The target is the probable endolytic peptidoglycan transglycosylase RlpA from Cyanophyceae.

Target sequence, whose residues appear without a prefix: MAAHGLGETRQTFNGTASWYGPYFHGRQTATGETFNQHDLTAAHKTLPFGTYLKVRNQLNGKSVVVRINDRGPYIGDRSLDLSYAAAQCLGGDRVGLIPYQATILAPGVPQAWQSDVVATLP

Starting antibody Fv, with heavy (H:) and light (L:) chains each numbered sequentially: VH: EVKLVESGPELKKPGETVKISCKASGFTSTDQVINWVKQAPGKGLKWMGWINMNTGQQTYADDFKGRFAFSLETSASTAYLQINNLKNEDTATYFCAREANREPGFAYWGQGTTLTVSS VL: DIVMTQAPATLSVTPGDRVSLSCRASQSISMFLYWYQQKSHESPRLLLKYFSILASGIPSRFSGSGSGSDFTLTINSVEPEDVGMYYCQNAFGVQTTFGGGTKLEIK

Predicted starting complex, target first:
Amino acid sequence: MAAHGLGETRQTFNGTASWYGPYFHGRQTATGETFNQHDLTAAHKTLPFGTYLKVRNQLNGKSVVVRINDRGPYIGDRSLDLSYAAAQCLGGDRVGLIPYQATILAPGVPQAWQSDVVATLP
Amino acid sequence: EVKLVESGPELKKPGETVKISCKASGFTSTDQVINWVKQAPGKGLKWMGWINMNTGQQTYADDFKGRFAFSLETSASTAYLQINNLKNEDTATYFCAREANREPGFAYWGQGTTLTVSS
Amino acid sequence: DIVMTQAPATLSVTPGDRVSLSCRASQSISMFLYWYQQKSHESPRLLLKYFSILASGIPSRFSGSGSGSDFTLTINSVEPEDVGMYYCQNAFGVQTTFGGGTKLEIK
Repeated sequence: MAAHGLGETRQTFNGTASWYGPYFHGRQTATGETFNQHDLTAAHKTLPFGTYLKVRNQLNGKSVVVRINDRGPYIGDRSLDLSYAAAQCLGGDRVGLIPYQATILAPGVPQAWQSDVVATLP
Repeated sequence: EVKLVESGPELKKPGETVKISCKASGFTSTDQVINWVKQAPGKGLKWMGWINMNTGQQTYADDFKGRFAFSLETSASTAYLQINNLKNEDTATYFCAREANREPGFAYWGQGTTLTVSS
Repeated sequence: DIVMTQAPATLSVTPGDRVSLSCRASQSISMFLYWYQQKSHESPRLLLKYFSILASGIPSRFSGSGSGSDFTLTINSVEPEDVGMYYCQNAFGVQTTFGGGTKLEIK
């Protein structure tokens, strides 16, 4: 599954993200797929499975595109749980939570948002 | 109510095989992993690995690659720990445990199965 | 493997004391430190998640602090029912590891 041909919509939101370390590698997500810490994926409480987000770390400006394939998080004020690879793209060697801005991506939207620094799916 | 119930105490001789069960009930259809944890008498907790009850995928801690085998019976929601070629050092309480809601940390524990291996 | 080191091995205290238990990781584990209580002849009980967040049903006298590789469990005012073993857990790596434990006992 590739993010090619997707553009930024006007649907944006802010929140606090956490991330999974290697701990959950090989476990099953809510879609039934095997969680791979090296894939660019995330969990969200309500977004449709298969939704693509461009996620920007508000502290350092780094971005990554992730696909929603899981539900959660359900603890504290967190609203997004990133795969380990996605967190690394955002500078995830940091301890703690990541303040983020996310933009929903969709087909047929102009690709004006494309950037050389945006991490993409492998 | 989420519950993990293990099989009863075992008394074995060196060289024998034991199979310990852990029956899971009350879990939702999300991630269905069962972890195994060893505690030798008077010692601390040692993680052994896990098995995914849905897929059968397994991960073993480095110290437990060999004589230890996880298995499952999906129709009974039961995970098994088999220990082959038993040694005296296998004397321990064996717990099954699992996380809640895709968070690290073992929120649910079985009552433990005591295994005694003596020559 | 990430080695978890707990100190002290034993803490003897009087009810009402404020006590602290140390847990160190051999490398950074970020926020992925979990604490357990195990009373005699019982299964372990999850106390703290992400080094500082109380698990369900855990009294507020328990608290956690730390960063990266150095973590502390604090009991504000020890109660007699707090006697037991306390373990920390590295939940960062695929190879999750426990500390050796601290025994809490009443003088």

All structures and effects on binding here are computed from a model of the interface, not measured.

## Variant 1: H:Trp50→Glu/H:Glu99→Leu/L:Val94→Met

H:Trp50 packs against Gly26 and Arg27, and L:Val94 against Pro22. H:Glu99, in CDR-H3, hydrogen-bonds to Tyr23 and forms a salt bridge with Arg27. Predicted binding is far weaker, and no reliable pose emerges. Leucine cannot make glutamate's polar bonds, but the loss could come from any of these edits.

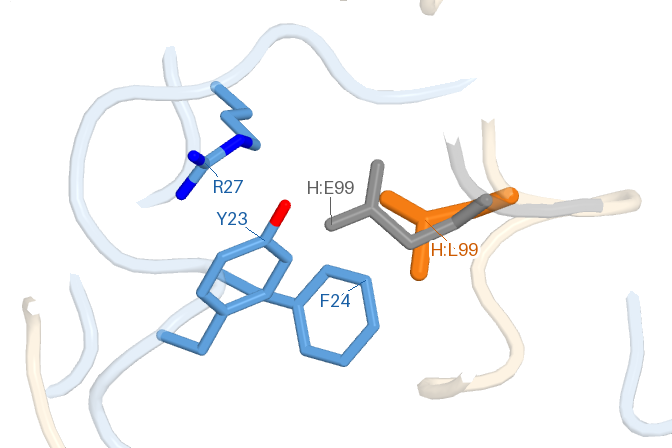
H:Glu99→Leu near Tyr23, Phe24 and Arg27, with the old side chain gray, the new one orange and target residues blue. These views use one predicted model apiece and draw its polar contacts as dashes; the text follows the consensus of the predictions, so the two can differ.

## Variant 2: H:Val33→Met/L:Ser30→Lys/L:Phe32→Tyr

H:Val33 rests on Arg27, while L:Ser30 and L:Phe32, in CDR-L1, touch Trp19. The variant is less likely to bind, by the model, and its placement is uncertain. Each replacement is larger, so crowding is possible, though no single edit can be blamed.

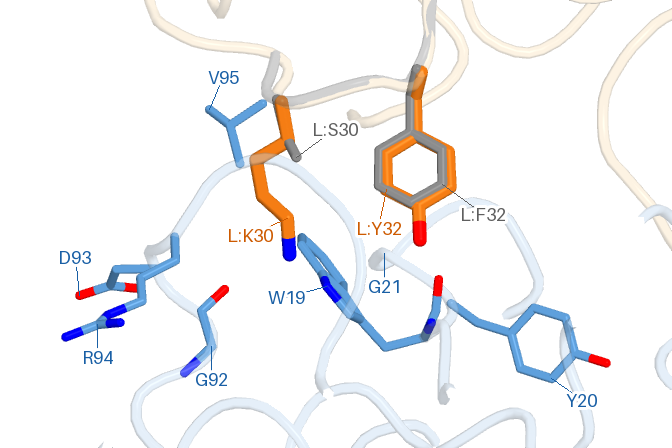
L:Ser30→Lys/L:Phe32→Tyr overlaid on the baseline pose, near Trp19, Tyr20, Asp93 and Arg94.

## Variant 3: H:Gly105→Val

This CDR-H3 glycine only grazes Tyr23. With valine, the modelled interface deteriorates sharply and has no dependable pose. The loop may need a backbone shape or tight clearance that a branched side chain prevents.

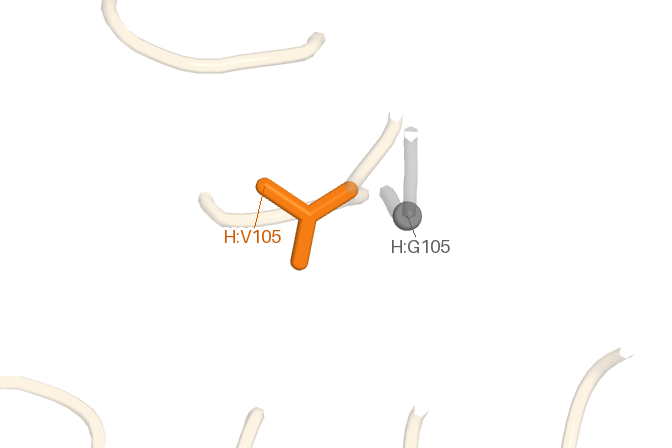
H:Gly105→Val, with no target residue near enough to be drawn.

## Variant 4: H:Asn101→Ser/L:Phe92→Gln/L:Gly93→Ala

H:Asn101 lies against Tyr74. In CDR-L3, L:Phe92 packs against Trp19, Pro22 and Tyr84 and shares a backbone hydrogen bond with Tyr23, while L:Gly93 brushes Pro22 and Tyr23. The variant is predicted to bind worse and cannot be placed with confidence. Losing the phenyl ring is a plausible cause, but it is not isolated here.

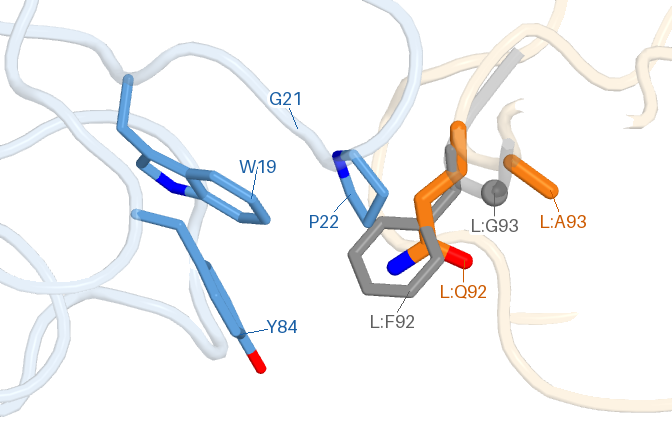
L:Phe92→Gln/L:Gly93→Ala beside Trp19, Gly21, Pro22 and Tyr84.

## Variant 5: L:Phe92→Ile

Now only the ring against Trp19, Pro22 and Tyr84 is replaced. The modelled interaction gets much weaker, leaving no trustworthy pose. Hydrophobicity alone seems insufficient: neither isoleucine nor the earlier glutamine offers a flat aromatic face to these target rings.

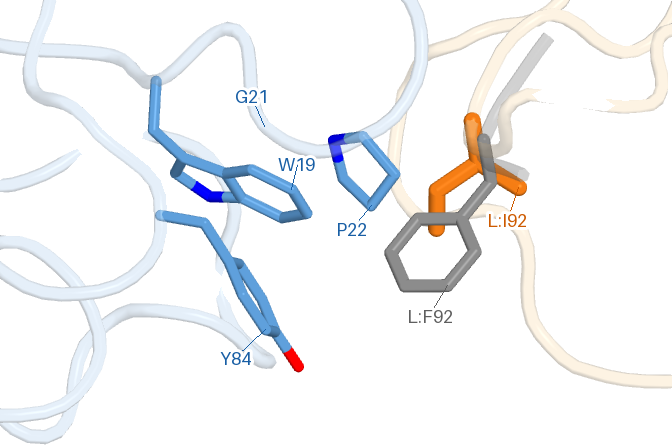
L:Phe92→Ile beside Trp19, Gly21, Pro22 and Tyr84.

## Variant 6: L:Gly93→Tyr

L:Gly93 has only glancing contact with Pro22 and Tyr23. Predicted binding is about the same, and the starting design remains the baseline. The tyrosine also just skims those residues, while L:Val94 shifts from Pro22 to Tyr23. The side chain probably points away from the interface.

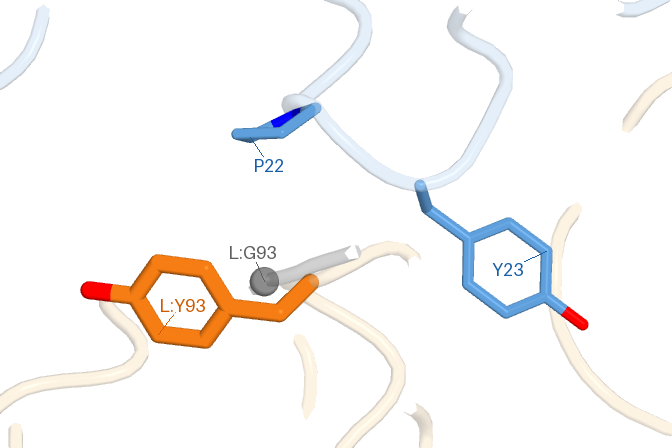
L:Gly93→Tyr near Pro22 and Tyr23.

## Variant 7: L:Ile53→Tyr

L:Ile53, in CDR-L2, sits against Ile75 in a target loop. The modelled interface improves, and this variant becomes the baseline. Tyrosine keeps the same partner, so the contacts do not explain the gain. A flat ring may cover Ile75 better than a branched chain.

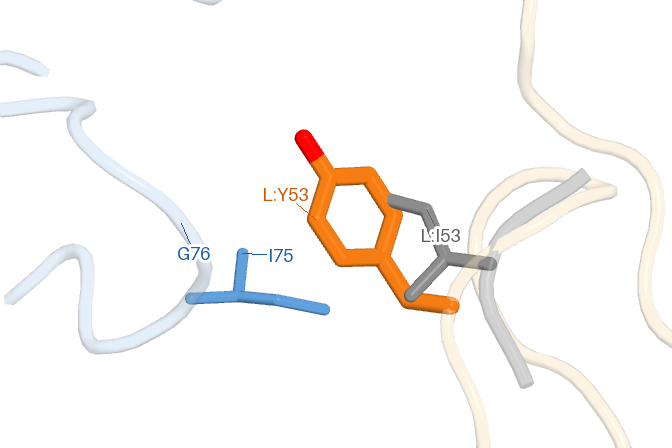
L:Ile53→Tyr beside Ile75 and Gly76.

## Variant 8: L:Phe32→Tyr

This edit adds a hydroxyl to the ring that packs on Trp19. Predicted binding is weaker. The tyrosine hydrogen-bonds to the Trp19 backbone in place of that packing, and H:Arg102 gains contact with Ala30. However, H:Thr30 and H:Arg102 lose hydrogen bonds to the backbone of Thr29 and Gln28, respectively, and H:Glu99 stops packing on Tyr23. Accommodating the hydroxyl may shift the whole Fv.

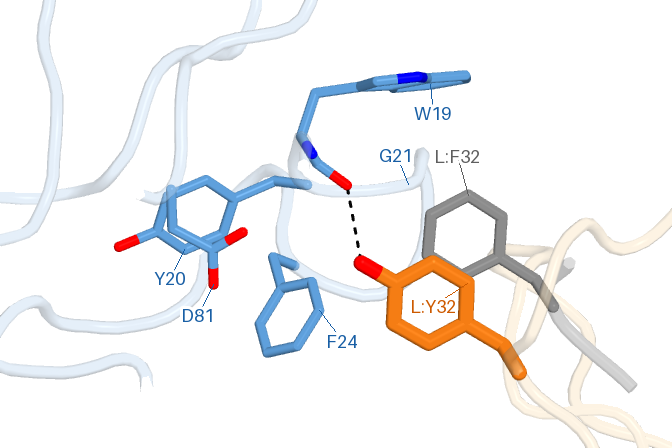
L:Phe32→Tyr near Trp19, Tyr20, Gly21, Phe24 and Asp81.

## Variant 9: H:Val33→Ala

H:Val33, in CDR-H1, packs against Arg27 on a target strand. The modelled interaction gets weaker with alanine, which hardly reaches the arginine. The H:Thr30 hydrogen bond to Thr29 also disappears. Since methionine was part of an unfavorable variant too, valine's intermediate size may suit this spot.

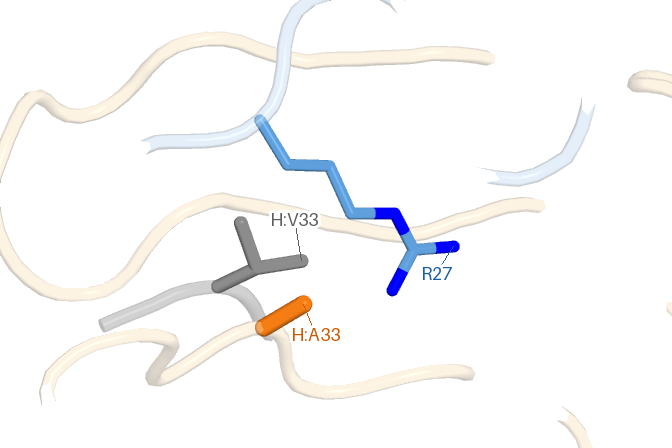
H:Val33→Ala beside Arg27.

## Variant 10: L:Tyr53→His

The tyrosine introduced earlier lies on Ile75. Histidine is predicted to bind about as well, so the baseline keeps tyrosine. The smaller ring still packs against Ile75, suggesting that a flat surface matters more than the hydroxyl.

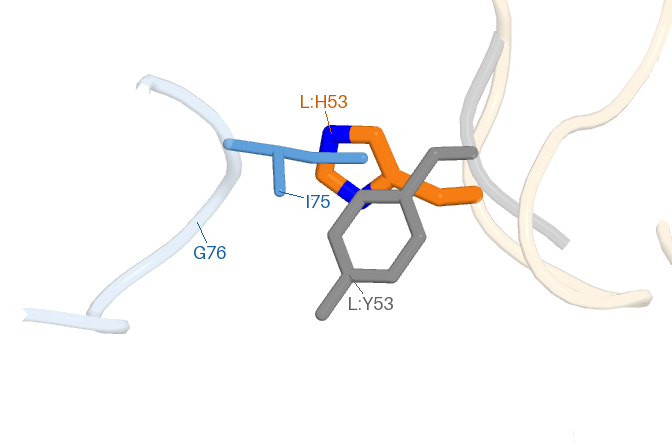
L:Tyr53→His beside Ile75 and Gly76.

## Variant 11: H:Thr30→Ala

H:Thr30, in CDR-H1, hydrogen-bonds to the backbone of Thr29. The modelled interface is essentially as good without it, and the baseline stands. Alanine packs against the target's Ala30 instead, so the bond seems dispensable or offset by this small nonpolar contact.

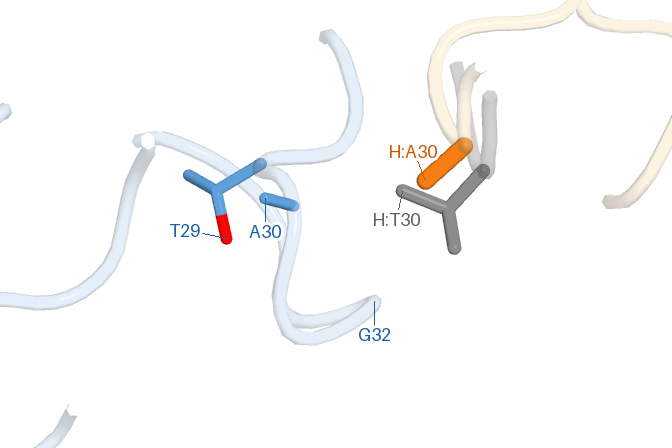
H:Thr30→Ala near the target's Thr29, Ala30 and Gly32.

## Variant 12: H:Arg102→Pro

This CDR-H3 arginine forms a salt bridge with Asp70 and hydrogen-bonds to the Gln28 backbone. By the model, the variant is far less likely to bind, and its pose is unresolved. Proline can make neither side-chain interaction and also constrains the loop, so both chemistry and shape may contribute.

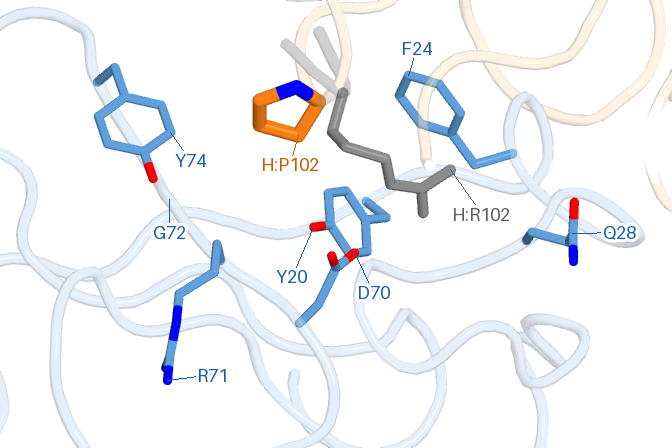
H:Arg102→Pro overlaid on the baseline pose, near Tyr20, Phe24, Gln28, Asp70 and Tyr74.

## Variant 13: L:Ala91→Ile

L:Ala91, in CDR-L3, touches Tyr23 on a target helix. Predicted binding is much weaker, with no convincing pose. Residues from both CDR3 loops surround Tyr23, and isoleucine probably takes up space that the tyrosine needs.

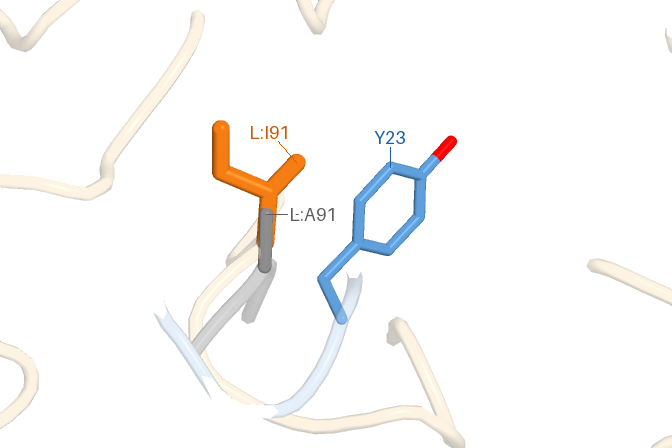
L:Ala91→Ile beside Tyr23.

## Variant 14: L:Tyr50→Asp

L:Tyr50, in CDR-L2, packs against Ile75 and Arg78. The variant is predicted to bind better and becomes the baseline. Aspartate gives up that packing for a salt bridge with Arg78, and L:Phe92 loses contact with Tyr84. Pairing with the arginine's charge appears to be worth more than covering it with a ring.

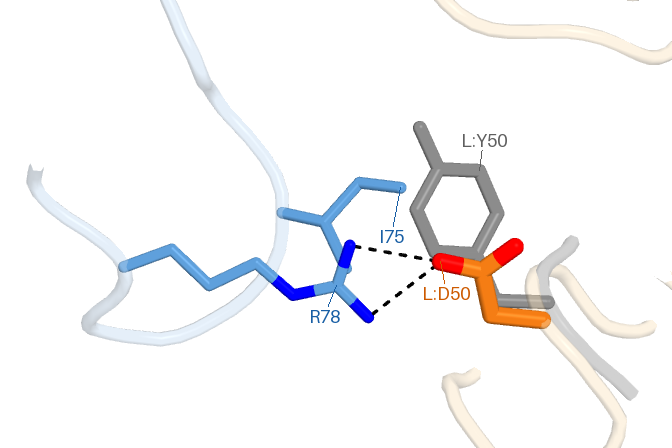
L:Tyr50→Asp near Ile75 and Arg78.

## Variant 15: H:Thr30→Ala/H:Gln32→Asn/L:Ser30→Tyr

H:Thr30 hydrogen-bonds to the Thr29 backbone, H:Gln32 has no consistent target contact, and L:Ser30 touches Trp19. The modelled interaction gets stronger, and all three edits enter the baseline. H:Ala30 meets the target's Ala30, and H:Asn32 still has no stable partner. L:Tyr30 keeps Trp19, extends to Asp93 and Arg94 on a helix, and hydrogen-bonds to the Asp93 backbone. That reach is the likeliest explanation, since H:Thr30→Ala alone was neutral, but the tyrosine is never tested separately.

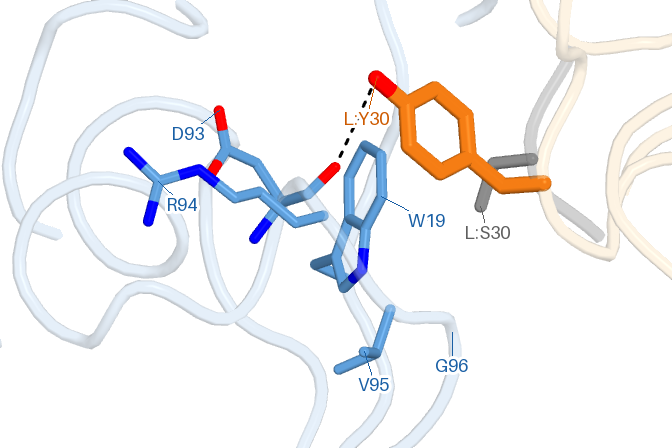
L:Ser30→Tyr near Trp19, Asp93, Arg94, Val95 and Gly96.

## Variant 16: L:Met31→Phe

L:Met31, in CDR-L1, rests on Gly96 in a target loop. Predicted binding hardly changes, and methionine stays. Phenylalanine touches Trp19 as well as Gly96, and L:Phe32 picks up Tyr20. These additions bring no clear benefit, perhaps because Trp19 is already well covered.

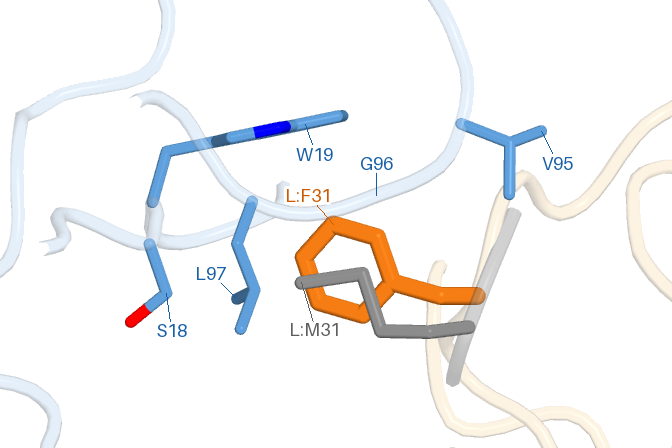
L:Met31→Phe near Ser18, Trp19, Val95, Gly96 and Leu97.

## Variant 17: L:Gly93→Glu

The glycine still only skirts Pro22 and Tyr23. With glutamate, the modelled interface holds about level, and the baseline is retained. The new side chain makes equally faint contact, and L:Val94 again moves from Pro22 to Tyr23. Tolerance of both bulk and charge suggests an exposed position.

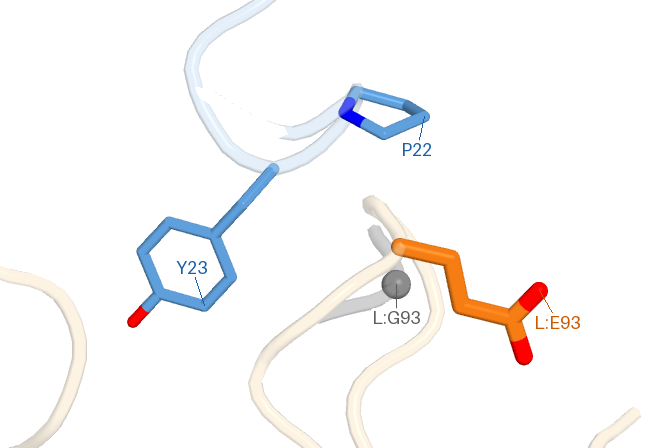
L:Gly93→Glu near Pro22 and Tyr23.

## What the predictions favor

The best design is variant 15, which carries H:Thr30→Ala/H:Gln32→Asn/L:Ser30→Tyr/L:Tyr50→Asp/L:Ile53→Tyr. It is predicted to bind far better than the start, with a confidently modelled interface.

Final sequence: VH: EVKLVESGPELKKPGETVKISCKASGFTSADNVINWVKQAPGKGLKWMGWINMNTGQQTYADDFKGRFAFSLETSASTAYLQINNLKNEDTATYFCAREANREPGFAYWGQGTTLTVSS VL: DIVMTQAPATLSVTPGDRVSLSCRASQSIYMFLYWYQQKSHESPRLLLKDFSYLASGIPSRFSGSGSGSDFTLTINSVEPEDVGMYYCQNAFGVQTTFGGGTKLEIK

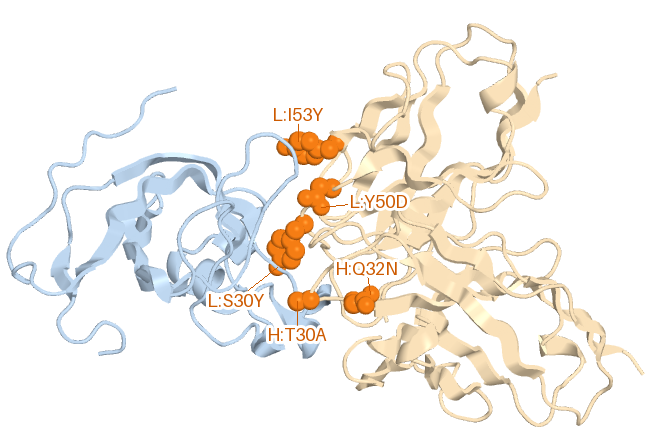
The whole final complex, with the target pale blue, the binder pale orange and side chains that differ from the start as orange spheres.

The predictions favor a close fit around Tyr23. Keep the small L:Ala91 and H:Gly105, whose backbone hydrogen-bonds to Tyr23 in the final model, with H:Pro104 and L:Thr96 packing alongside. H:Glu99 links Tyr23 to Arg27 and looks worth preserving, though it was changed only in combination.

Around Trp19 and Pro22, the model prefers aromatic rings: phenylalanine at L:92 and L:32, and probably tyrosine at L:30 to reach Asp93 and Arg94. Ile75 is best matched by tyrosine or histidine at L:53.

The modelled interface also pairs opposite charges: L:Asp50 with Arg78, H:Arg102 with Asp70, and H:Asp31 and H:Glu99 with Arg27. H:Val33 and H:Trp50 add nonpolar packing against Arg27.

The predictions argue against branched side chains at L:91, L:92 and H:105, proline at H:102, a hydroxyl on L:Phe32 and trimming H:Val33. The edits tried alone at H:30, L:31 and L:93 are tolerated but offer no predicted gain.